# Reshaping an antibody against KhpA, swap by swap

The target, the RNA-binding protein KhpA from an unclassified Elusimicrobiota bacterium: MKELVEYIVKSLVDNSKEVNISIDDSEIGKVIKIKVDDSDKGRIIGKQGKIIKAIRQVVAAAATKKNEKYRVEVLE

The starting antibody Fv, with each chain numbered sequentially: VH: EVQLVQSGGDLVQPGGSLRLSCAVSGFKVEYRHITWVRQAPGRGLEWVSLIYDDGDTKYADSVKGRFTISRDNSKNTLYLQMNSLRVEDTAVYYCARLIFPGRTGGQSDYWGQGTLVTVSS VL: DIQMTQSPSALSASVGDRVTITCQASQDIEEDLNWYQQKPGKAPKLLIYDANRLKTGVPSRFSGGGSGTDFTFTISSLQPEDIATYYCHQSYDDPTTFGQGTKVELK

Predicted starting complex, target first:
């Protein structure tokens, strides 16, 4: 999961070296935390949130294969 | 610390023009989507305009063709140029930065203090 | 444009009362519904985003719920500092739009 999200995010941003993906466990499920350079935050969200929504859909599809549920967050 | 400091509010006559400014600190104005929202006296909130990080813009139908959102990246400042002003444009105008980590990034977490625009004869 | 219908337009309640405000969207907006608090002369303050997520630093007496077209905002035990106008807001599609507001007053 982490490598999948890292691959996708690095292909979308200008500053791929600043990309950091972490996964935290919580009582309600796993949380994927996306850190990108501040200049890339608008790009990861996209207009009307279309990019971040698409990332969430890819994660949901991959999580179904593993019988898991994930939340996706973009860190400040 | 993120701050949005507004200026440029005034009393103008119908048909007049005015430019509002929103000086930004704590982030670069071109790194986020930023919006203008207005509130007529005693009324609710109404979205006015948006500039995306890539510079594309959107406008409410009520202001389209009369208002222009822009930014000056070297001054880290957002502008709203208001032309052909009408009495119904009388409002407090707010600039606001869009938030992370919301689902759409369409929430506003930091707001300017507001500036009053009065359009009256 | 997506219309947001908020109810009631005003209410009076005593300290400690449970307060509930509803918001209805003119189309399915998933969970892209936010709640703002505004006090006189101040900018709006975001309390709840994504229908039910509290912004950091917001007291736990505030909560939100719903999805699709029907949403609720609740103050479990009204405090004097909660006297304000509350707005729902959809961030599903541009232009984003607000409800008309609910003024909460002390009885």
């Amino acid at each position: 999961m982490k490598e999948l999200v890292e691959y996708i995010v690095k292909s979308l941003v200008d500053n791929s070296k600043e990309v950091n993906i972490s996964i935290d466990d919580s009582e309600i499920g796993k949380v994927i935390k996306i850190k990108v350079d501040d200049s890339d935050k608008g790009r990861i969200i996209g207009k009307q949130g279309k990019i971040i929504k698409a990332i969430r859909q890819v994660v949901a599809a991959a999580a179904t294969k593993k019988n898991e549920k994930y939340r996706v967050e973009v860190l400040e | 610390e993120v701050q949005l400091v507004q200026s440029g509010g005034d009393l103008v006559q119908p048909g007049g023009s005015l430019r509002l400014s929103c000086a930004v600190s704590g982030f670069k104005v071109e790194y986020r989507h930023i919006t203008w929202v207005r509130q007529a006296p005693g009324r609710g909130l109404e979205w006015v305009s948006l500039i995306y990080d890539d510079g594309d813009t959107k406008y409410a139908d009520s202001v389209k063709g009369r208002f222009t959102i822009s930014r000056d990246n070297s001054k880290n400042t957002l502008y709203l140029q208001m032309n052909s002003l009408r009495v119904e444009d009388t409002a407090v105008y707010y600039c606001a930065r869009l938030i992370f980590p919301g689902r759409t990034g369409g929430q506003s977490d930091y707001w300017g203090q507001g500036t009053l625009v009065t359009v009256s004869s | 444009d997506i219309q947001m219908t908020q109810s009631p337009s005003a209410l009076s309640a005593s300290v400690g009362d449970r307060v509930t405000i509803t918001c209805q969207a003119s189309q399915d907006i998933e969970e892209d519904l936010n709640w703002y608090q505004q006090k006189p002369g101040k900018a709006p303050k975001l309390l709840i985003y994504d229908a039910n997520r509290l912004k950091t630093g917001v007291p736990s007496r505030f909560s939100g719920g719903g999805s699709g077209t029907d949403f609720t905002f609740t103050i479990s035990s009204l405090q004097p500092e909660d006297i304000a106008t509350y707005y729902c807001h959809q961030s599903y599609d541009d232009p984003t739009t607000f409800g008309q507001g609910t003024k909460v007053e002390l009885k």

The site on KhpA spans helical residues including Lys41, Gly42, Ile45, Lys53 and Arg56, a loop from Gly46 to Gly49, and a strand from Arg71 to Val74 that leads to Glu76. Residues marked heavy or light belong to the antibody, and unmarked ones to the target. All structures and binding effects here are a model's estimates, not measurements.

## Light Asp32→Thr / light Asp93→Tyr

Light Asp32 forms a salt bridge with Lys53, and light Asp93 hydrogen-bonds to Gln48. Can neutral side chains stand in?

Result: The variant is predicted to bind more weakly, and the model cannot place it reliably. Losing the charge pair may matter, but there are no dependable contacts to check.

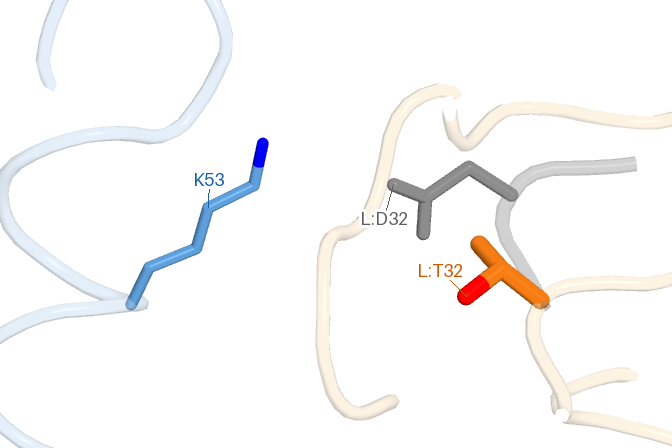
Light Asp32→Thr near Lys53, with the old side chain gray, the new one orange and target residues blue. Each close-up shows one of several predicted models, with close polar atoms joined by dashes; the text goes by what most predictions agree on, which may be fewer bonds.

## Heavy Tyr52→Phe / light Asp32→Glu

Heavy Tyr52 rests against Lys47, while light Asp32 pairs with Lys53. What happens when the first loses its hydroxyl and the second grows by a carbon?

Result: Predicted binding is weaker. Though both swaps are conservative, the docking is uncertain and offers no explanation.

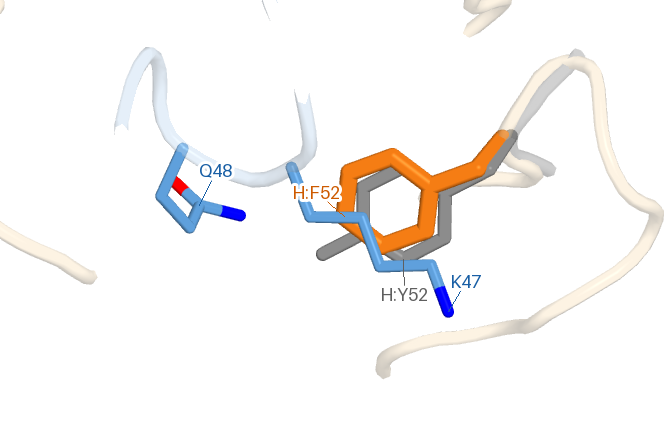
Heavy Tyr52→Phe beside Lys47 and Gln48.

## Heavy His33→Trp / heavy Gly106→Leu

Heavy His33 lies against Gly42 and hydrogen-bonds to the Gly46 backbone, while heavy Gly106 has no lasting target contact. How do larger side chains fare?

Result: The modelled interface improves, making this the best design so far. Heavy Trp33 covers Gly42, Ile45 and Gly46, and heavy Ile99 reaches Lys41, although heavy Asp53 loses its contacts. Glycines leave backbone exposed, which probably suits a broad, flat ring. Heavy Leu106 makes no steady contact, so its share is unclear.

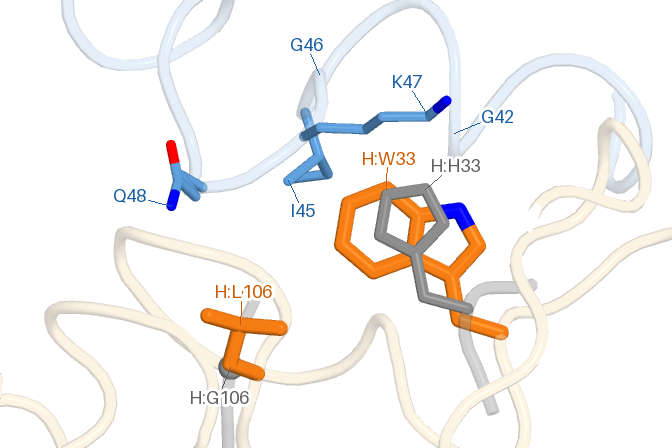
Heavy His33→Trp / heavy Gly106→Leu, with Gly42, Ile45 and Gly46.

## Heavy Phe100→His / heavy Gly102→Ala

In CDR-H3, heavy Phe100 now grazes Val74 and Glu76, and heavy Gly102 brushes Arg56. What do a polar ring and an added methyl do?

Result: The pair comes out behind in the prediction. Heavy His100 only skims Ile45, heavy Ala102 still brushes Arg56, and heavy Arg103 stops resting against Arg56. The loop may settle less well, despite a new contact between heavy Thr104 and Gln48.

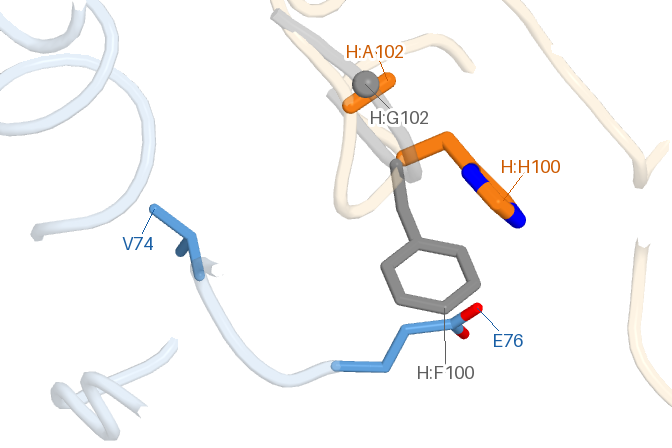
Heavy Phe100→His / heavy Gly102→Ala, with Val74 and Glu76.

## Heavy Phe27→Leu / heavy Ile99→Val

Heavy Phe27 lightly touches Asp38, and heavy Ile99 leans on Lys41. Will smaller hydrophobic residues serve?

Result: The swaps are predicted to be harmful. Neither new residue holds a target contact, probably because the shorter side chains fall out of reach.

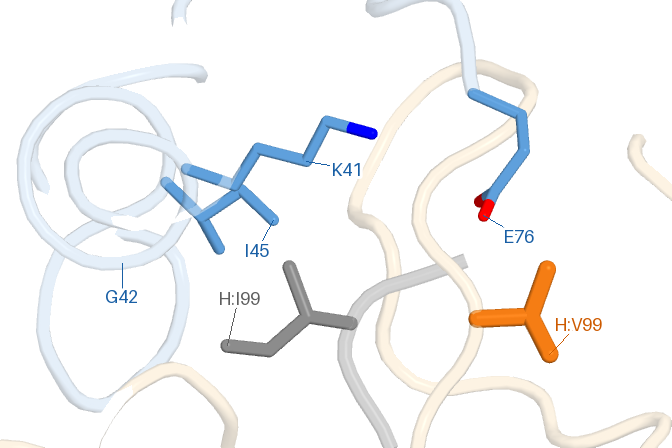
Heavy Ile99→Val near Lys41, Gly42 and Ile45.

## Heavy Phe100→Leu / heavy Pro101→Trp

Heavy Phe100 sits at the edge of Val74 and Glu76, and heavy Pro101 makes no steady contact. What if the aromatic bulk moves one position along?

Result: The variant is predicted to bind more tightly and becomes the best design so far. Heavy Trp101 lies across Val74 and Glu76, while heavy Leu100 meets Lys41. Heavy Arg32 and heavy Arg97 lose their salt bridges to Glu76, and heavy Tyr31 leaves Asp38. The new packing plausibly outweighs those exposed interactions.

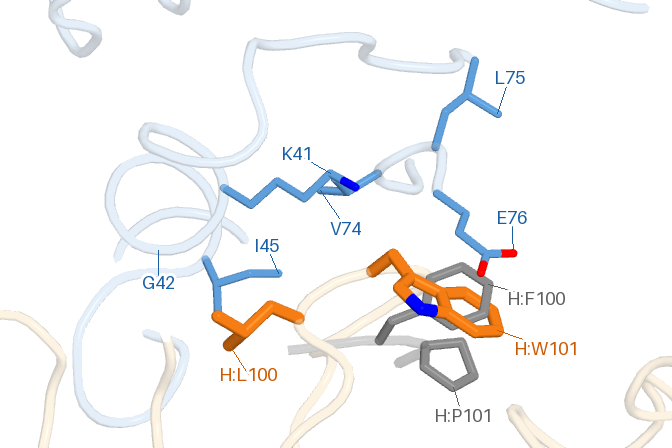
Heavy Phe100→Leu / heavy Pro101→Trp, with Lys41, Val74 and Glu76.

## Heavy Tyr31→Leu / light Asp93→Ser

Heavy Tyr31 now has no stable target contact, and light Asp93 only grazes Lys53. Does trimming these peripheral residues matter?

Result: Predicted binding is stronger, and this is the new best design so far. Heavy Leu31 stays clear of the target and light Ser93 still grazes Lys53, so their own contacts do not explain the gain. Elsewhere, heavy Trp33 extends onto Lys47.

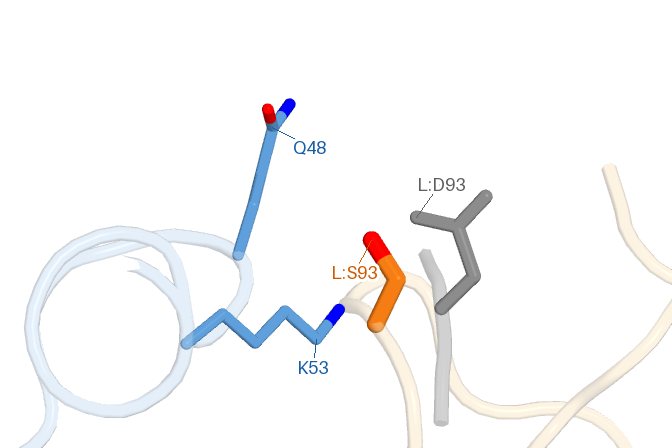
Light Asp93→Ser near Gln48 and Lys53.

## Heavy Gly102→Glu / light Asp94→Ser

Heavy Gly102 now makes a backbone-to-backbone hydrogen bond with Val74, and light Asp94 sits against Gln48. What follows from adding an acid at one and removing it at the other?

Result: The modelled interface deteriorates sharply, and the antibody shifts position. Heavy Glu102 trades the Val74 bond for a backbone bond to Arg56, which heavy Arg103 releases, and lands near the like-charged Glu73. Light Ser94 only skims Gln48. Crowding and repulsion at the strand are likely contributors.

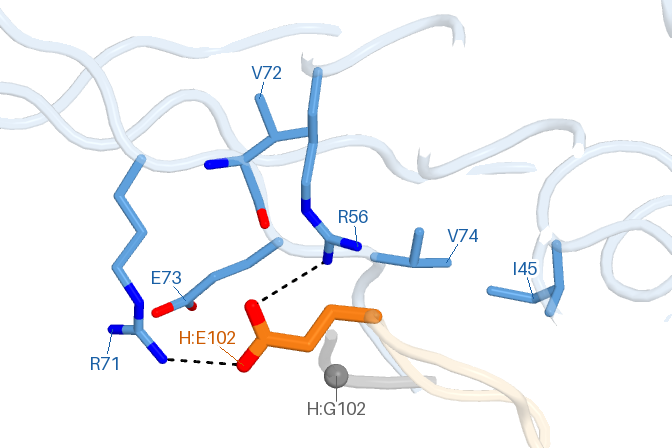
Heavy Gly102→Glu among Arg56, Glu73 and Val74.

## Heavy Asp54→Gln / heavy Trp101→Met

Heavy Asp54 forms a salt bridge with Lys47, and heavy Trp101 covers Val74 and Glu76. Can flexible, neutral side chains do these jobs?

Result: The variant comes out behind in the prediction. Heavy Gln54 merely brushes Arg43, heavy Asp56 stops packing against Lys47, and heavy Met101 keeps Glu76 but not Val74. A lost charge pair and a narrower side chain could each be costly.

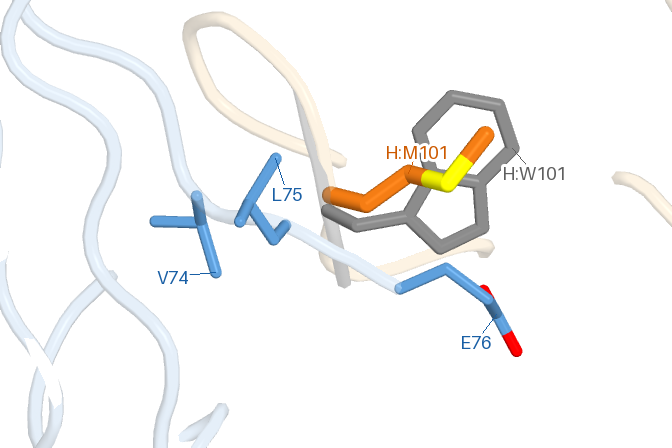
Heavy Trp101→Met beside Val74 and Glu76.

## Heavy Tyr52→Glu / heavy Trp101→Phe

Heavy Tyr52 flanks Lys47, and heavy Trp101 spans Val74 and Glu76. How do an acid by the lysine and a smaller ring compare?

Result: The variant is predicted to bind more weakly. Heavy Glu52 hardly meets Lys47, which also loses heavy Trp33 and its bridge to heavy Asp54. Heavy Phe101 holds only Glu76, apparently too small to cover both residues. New salt bridges from light Glu30 and light Asp32 to Arg56 do not compensate.

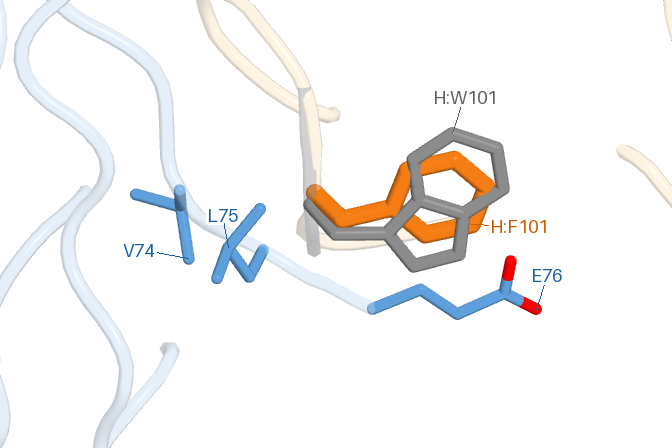
Heavy Trp101→Phe beside Val74 and Glu76.

## Heavy Leu100→Tyr / light Ser93→Glu

Heavy Leu100 now lightly touches Lys41, Gly42, Ile45 and Val74, while light Ser93 brushes Lys53. What do longer side chains make of these loose contacts?

Result: Predicted binding is much weaker. Heavy Tyr100 presses against Lys41 and Gly42 and hydrogen-bonds to the Gly42 backbone, but light Glu93 finds no partner and heavy Trp33 loses Lys47. The ring may displace its neighbors, though the contacts do not account for so large a drop.

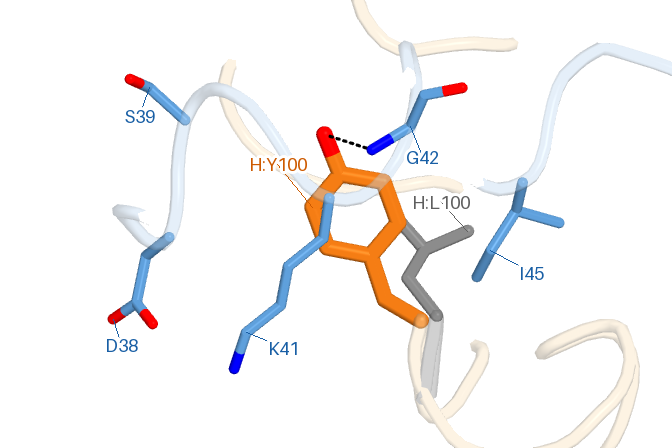
Heavy Leu100→Tyr near Lys41, Gly42 and Ile45.

## Heavy Trp101→Pro / heavy Arg103→Leu

Heavy Trp101 lies over Val74 and Glu76. Heavy Arg103 rests against Arg56 and bonds to it through its own backbone, despite the positive charges of Arg56 and Arg71. What if proline returns and the charge goes?

Result: The pair is predicted to be very harmful. Heavy Pro101 only skims the strand, and heavy Leu103 grazes Ile45, Ile52 and Arg56 without the hydrogen bond. Loosening both holds probably outweighs any relief from repulsion.

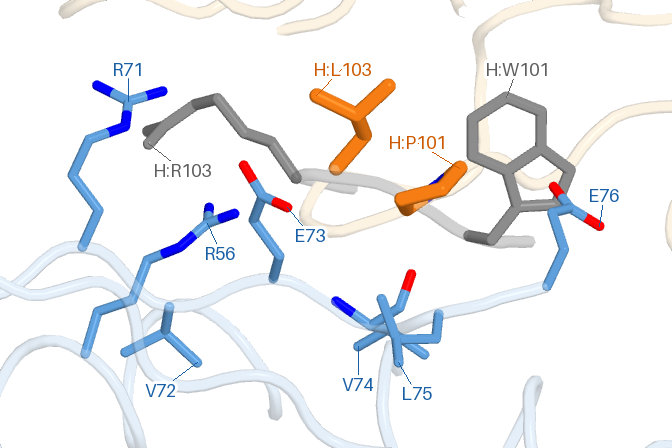
Heavy Trp101→Pro / heavy Arg103→Leu, with Arg56, Val74 and Glu76.

## Heavy Thr104→Tyr / light Tyr92→Asp

Heavy Thr104 brushes Ile45, Ile52 and Arg56. Light Tyr92 lies along Lys53 and bonds to it through its own backbone. What comes of gaining one tyrosine and giving up another?

Result: The modelled interface deteriorates. Heavy Tyr104 nestles against Ile52, Lys53 and Arg56, while light Asp92 keeps the backbone bond but loses the packing and forms no salt bridge. Heavy Trp33 also leaves Lys47. The lysine's hydrocarbon stem may prefer the original ring.

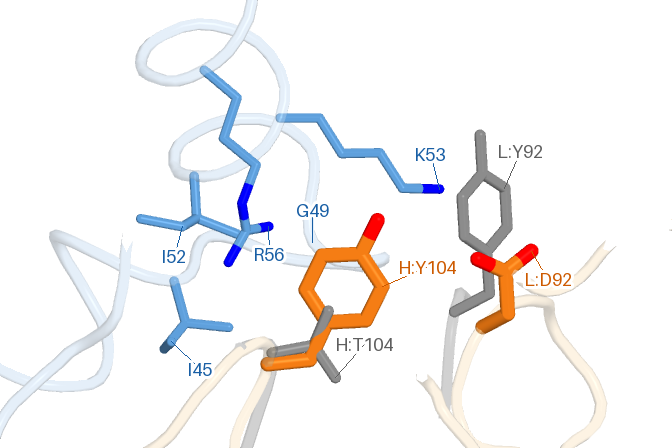
Heavy Thr104→Tyr / light Tyr92→Asp, with Ile52, Lys53 and Arg56.

## Heavy Tyr52→Glu / heavy Arg103→Tyr

Heavy Tyr52 contacts Lys47, and heavy Arg103 runs alongside Arg56. Can an acid and an aromatic ring take their places?

Result: The variant falls far behind in the prediction. The model finds no trustworthy arrangement for the complex, so the loss cannot be traced to particular contacts.

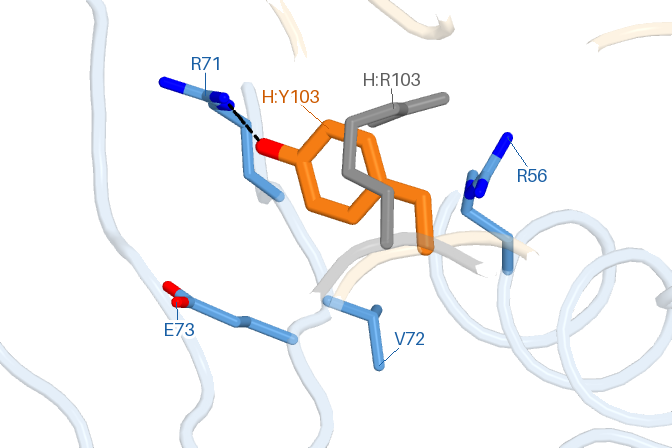
Heavy Arg103→Tyr near Arg56 and Arg71.

## Heavy Arg103→Glu / light Asp94→Ser

Heavy Arg103 sits close to both Arg56 and Arg71, and light Asp94 meets Gln48. What does reversing the first charge and removing the second do?

Result: The variant is predicted to bind far more weakly. Heavy Glu103 keeps the backbone bond to Arg56 and bridges to Arg71, but approaches Glu73 and no longer packs against Arg56. Light Ser94 retains Gln48, while heavy Trp33 loses Lys47. On this mixed-charge patch, arginine's long reach may count for more than charge matching.

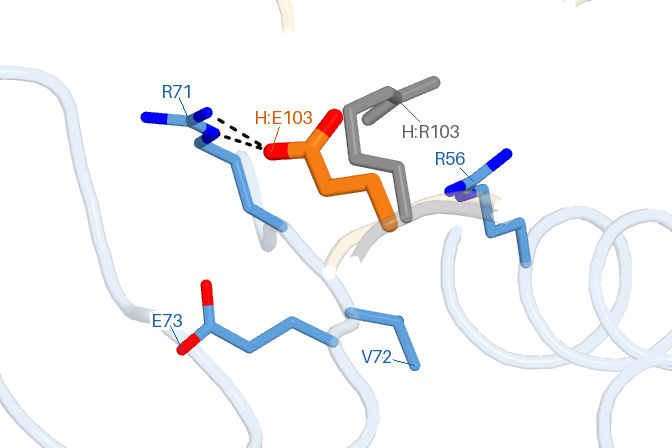
Heavy Arg103→Glu among Arg56, Arg71 and Glu73.

## Heavy Arg32→Thr / heavy Gly102→Ser

Heavy Arg32 just reaches Asp38, and heavy Gly102 bonds to the Val74 backbone. How do small polar residues fit here?

Result: Predicted binding is weaker. Heavy Thr32 makes no lasting contact, and heavy Ser102 gives up the Val74 bond and only grazes Ile45. Packing against Lys47 and Lys53 also loosens. As with alanine and glutamate, a side chain at this position may disturb the loop's fit.

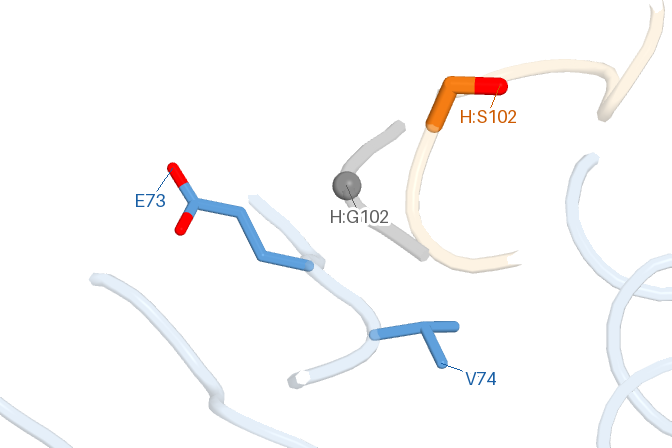
Heavy Gly102→Ser near Glu73 and Val74.

## Heavy Trp33→Tyr / heavy Leu100→Phe

Heavy Trp33 covers Gly42, Ile45, Gly46 and Lys47, and heavy Leu100 sits loosely by the same helix. What if each becomes a single aromatic ring?

Result: The swaps are predicted to be harmful. Heavy Tyr33 hydrogen-bonds to the Gly46 and Lys47 backbones but packs only against Gly46. Heavy Phe100 meets Lys41 and Gly42, while heavy Trp101 slips off Val74. Broad coverage by the tryptophans seems worth more than the added bonds.

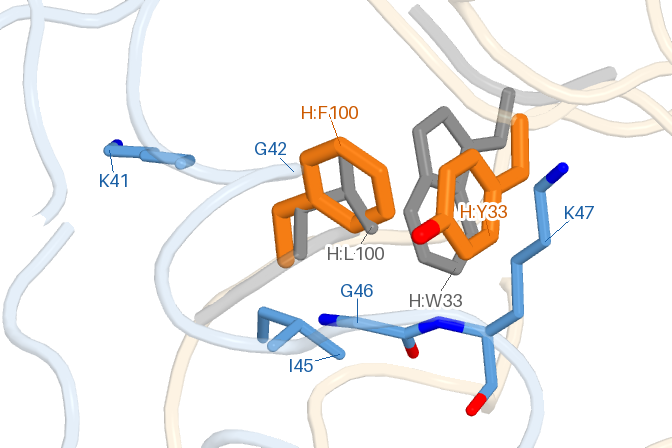
Heavy Trp33→Tyr / heavy Leu100→Phe, with Lys41, Gly42, Gly46 and Lys47.

## What KhpA wants from a binder

The best design overall carries heavy Tyr31→Leu / heavy His33→Trp / heavy Phe100→Leu / heavy Pro101→Trp / heavy Gly106→Leu / light Asp93→Ser. It is predicted to bind far more tightly than the start, with a confidently modelled interface.

Its sequence: VH: EVQLVQSGGDLVQPGGSLRLSCAVSGFKVELRWITWVRQAPGRGLEWVSLIYDDGDTKYADSVKGRFTISRDNSKNTLYLQMNSLRVEDTAVYYCARLILWGRTGLQSDYWGQGTLVTVSS VL: DIQMTQSPSALSASVGDRVTITCQASQDIEEDLNWYQQKPGKAPKLLIYDANRLKTGVPSRFSGGGSGTDFTFTISSLQPEDIATYYCHQSYSDPTTFGQGTKVELK

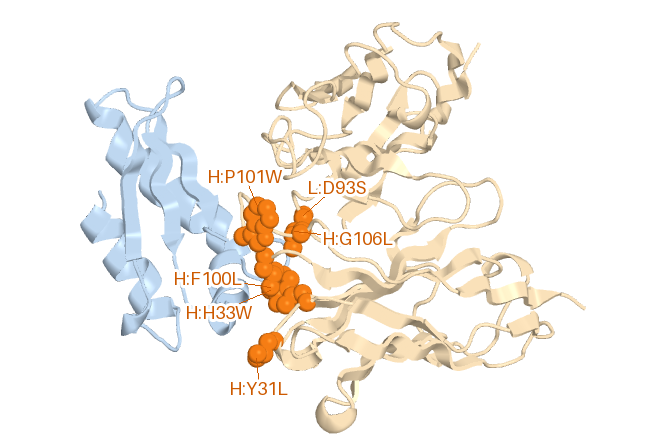
The final complex, with the target pale blue, the antibody pale orange and changed side chains as orange spheres.

Swaps always came in pairs, so preferences at single positions are inferences. The predictions favor two broad rings: heavy Trp33 over Gly42, Ile45, Gly46 and Lys47, and heavy Trp101 over Val74 and Glu76. In CDR-H3 they also favor a modest leucine at heavy 100, glycine at heavy 102 for the backbone bond to Val74, and a long arginine at heavy 103 against Arg56.

Around this core, Lys47 is held by the ring of heavy Tyr52 and the acids heavy Asp54 and heavy Asp56. Light Tyr92 lies along Lys53, light Asp94 meets Gln48, and light Arg53 pairs with Glu73.

The predictions argue against shrinking either tryptophan, putting a ring at heavy 100, adding a side chain at heavy 102 or replacing heavy Arg103. Above all, they discourage trading close packing for an acid simply because a lysine or arginine is nearby.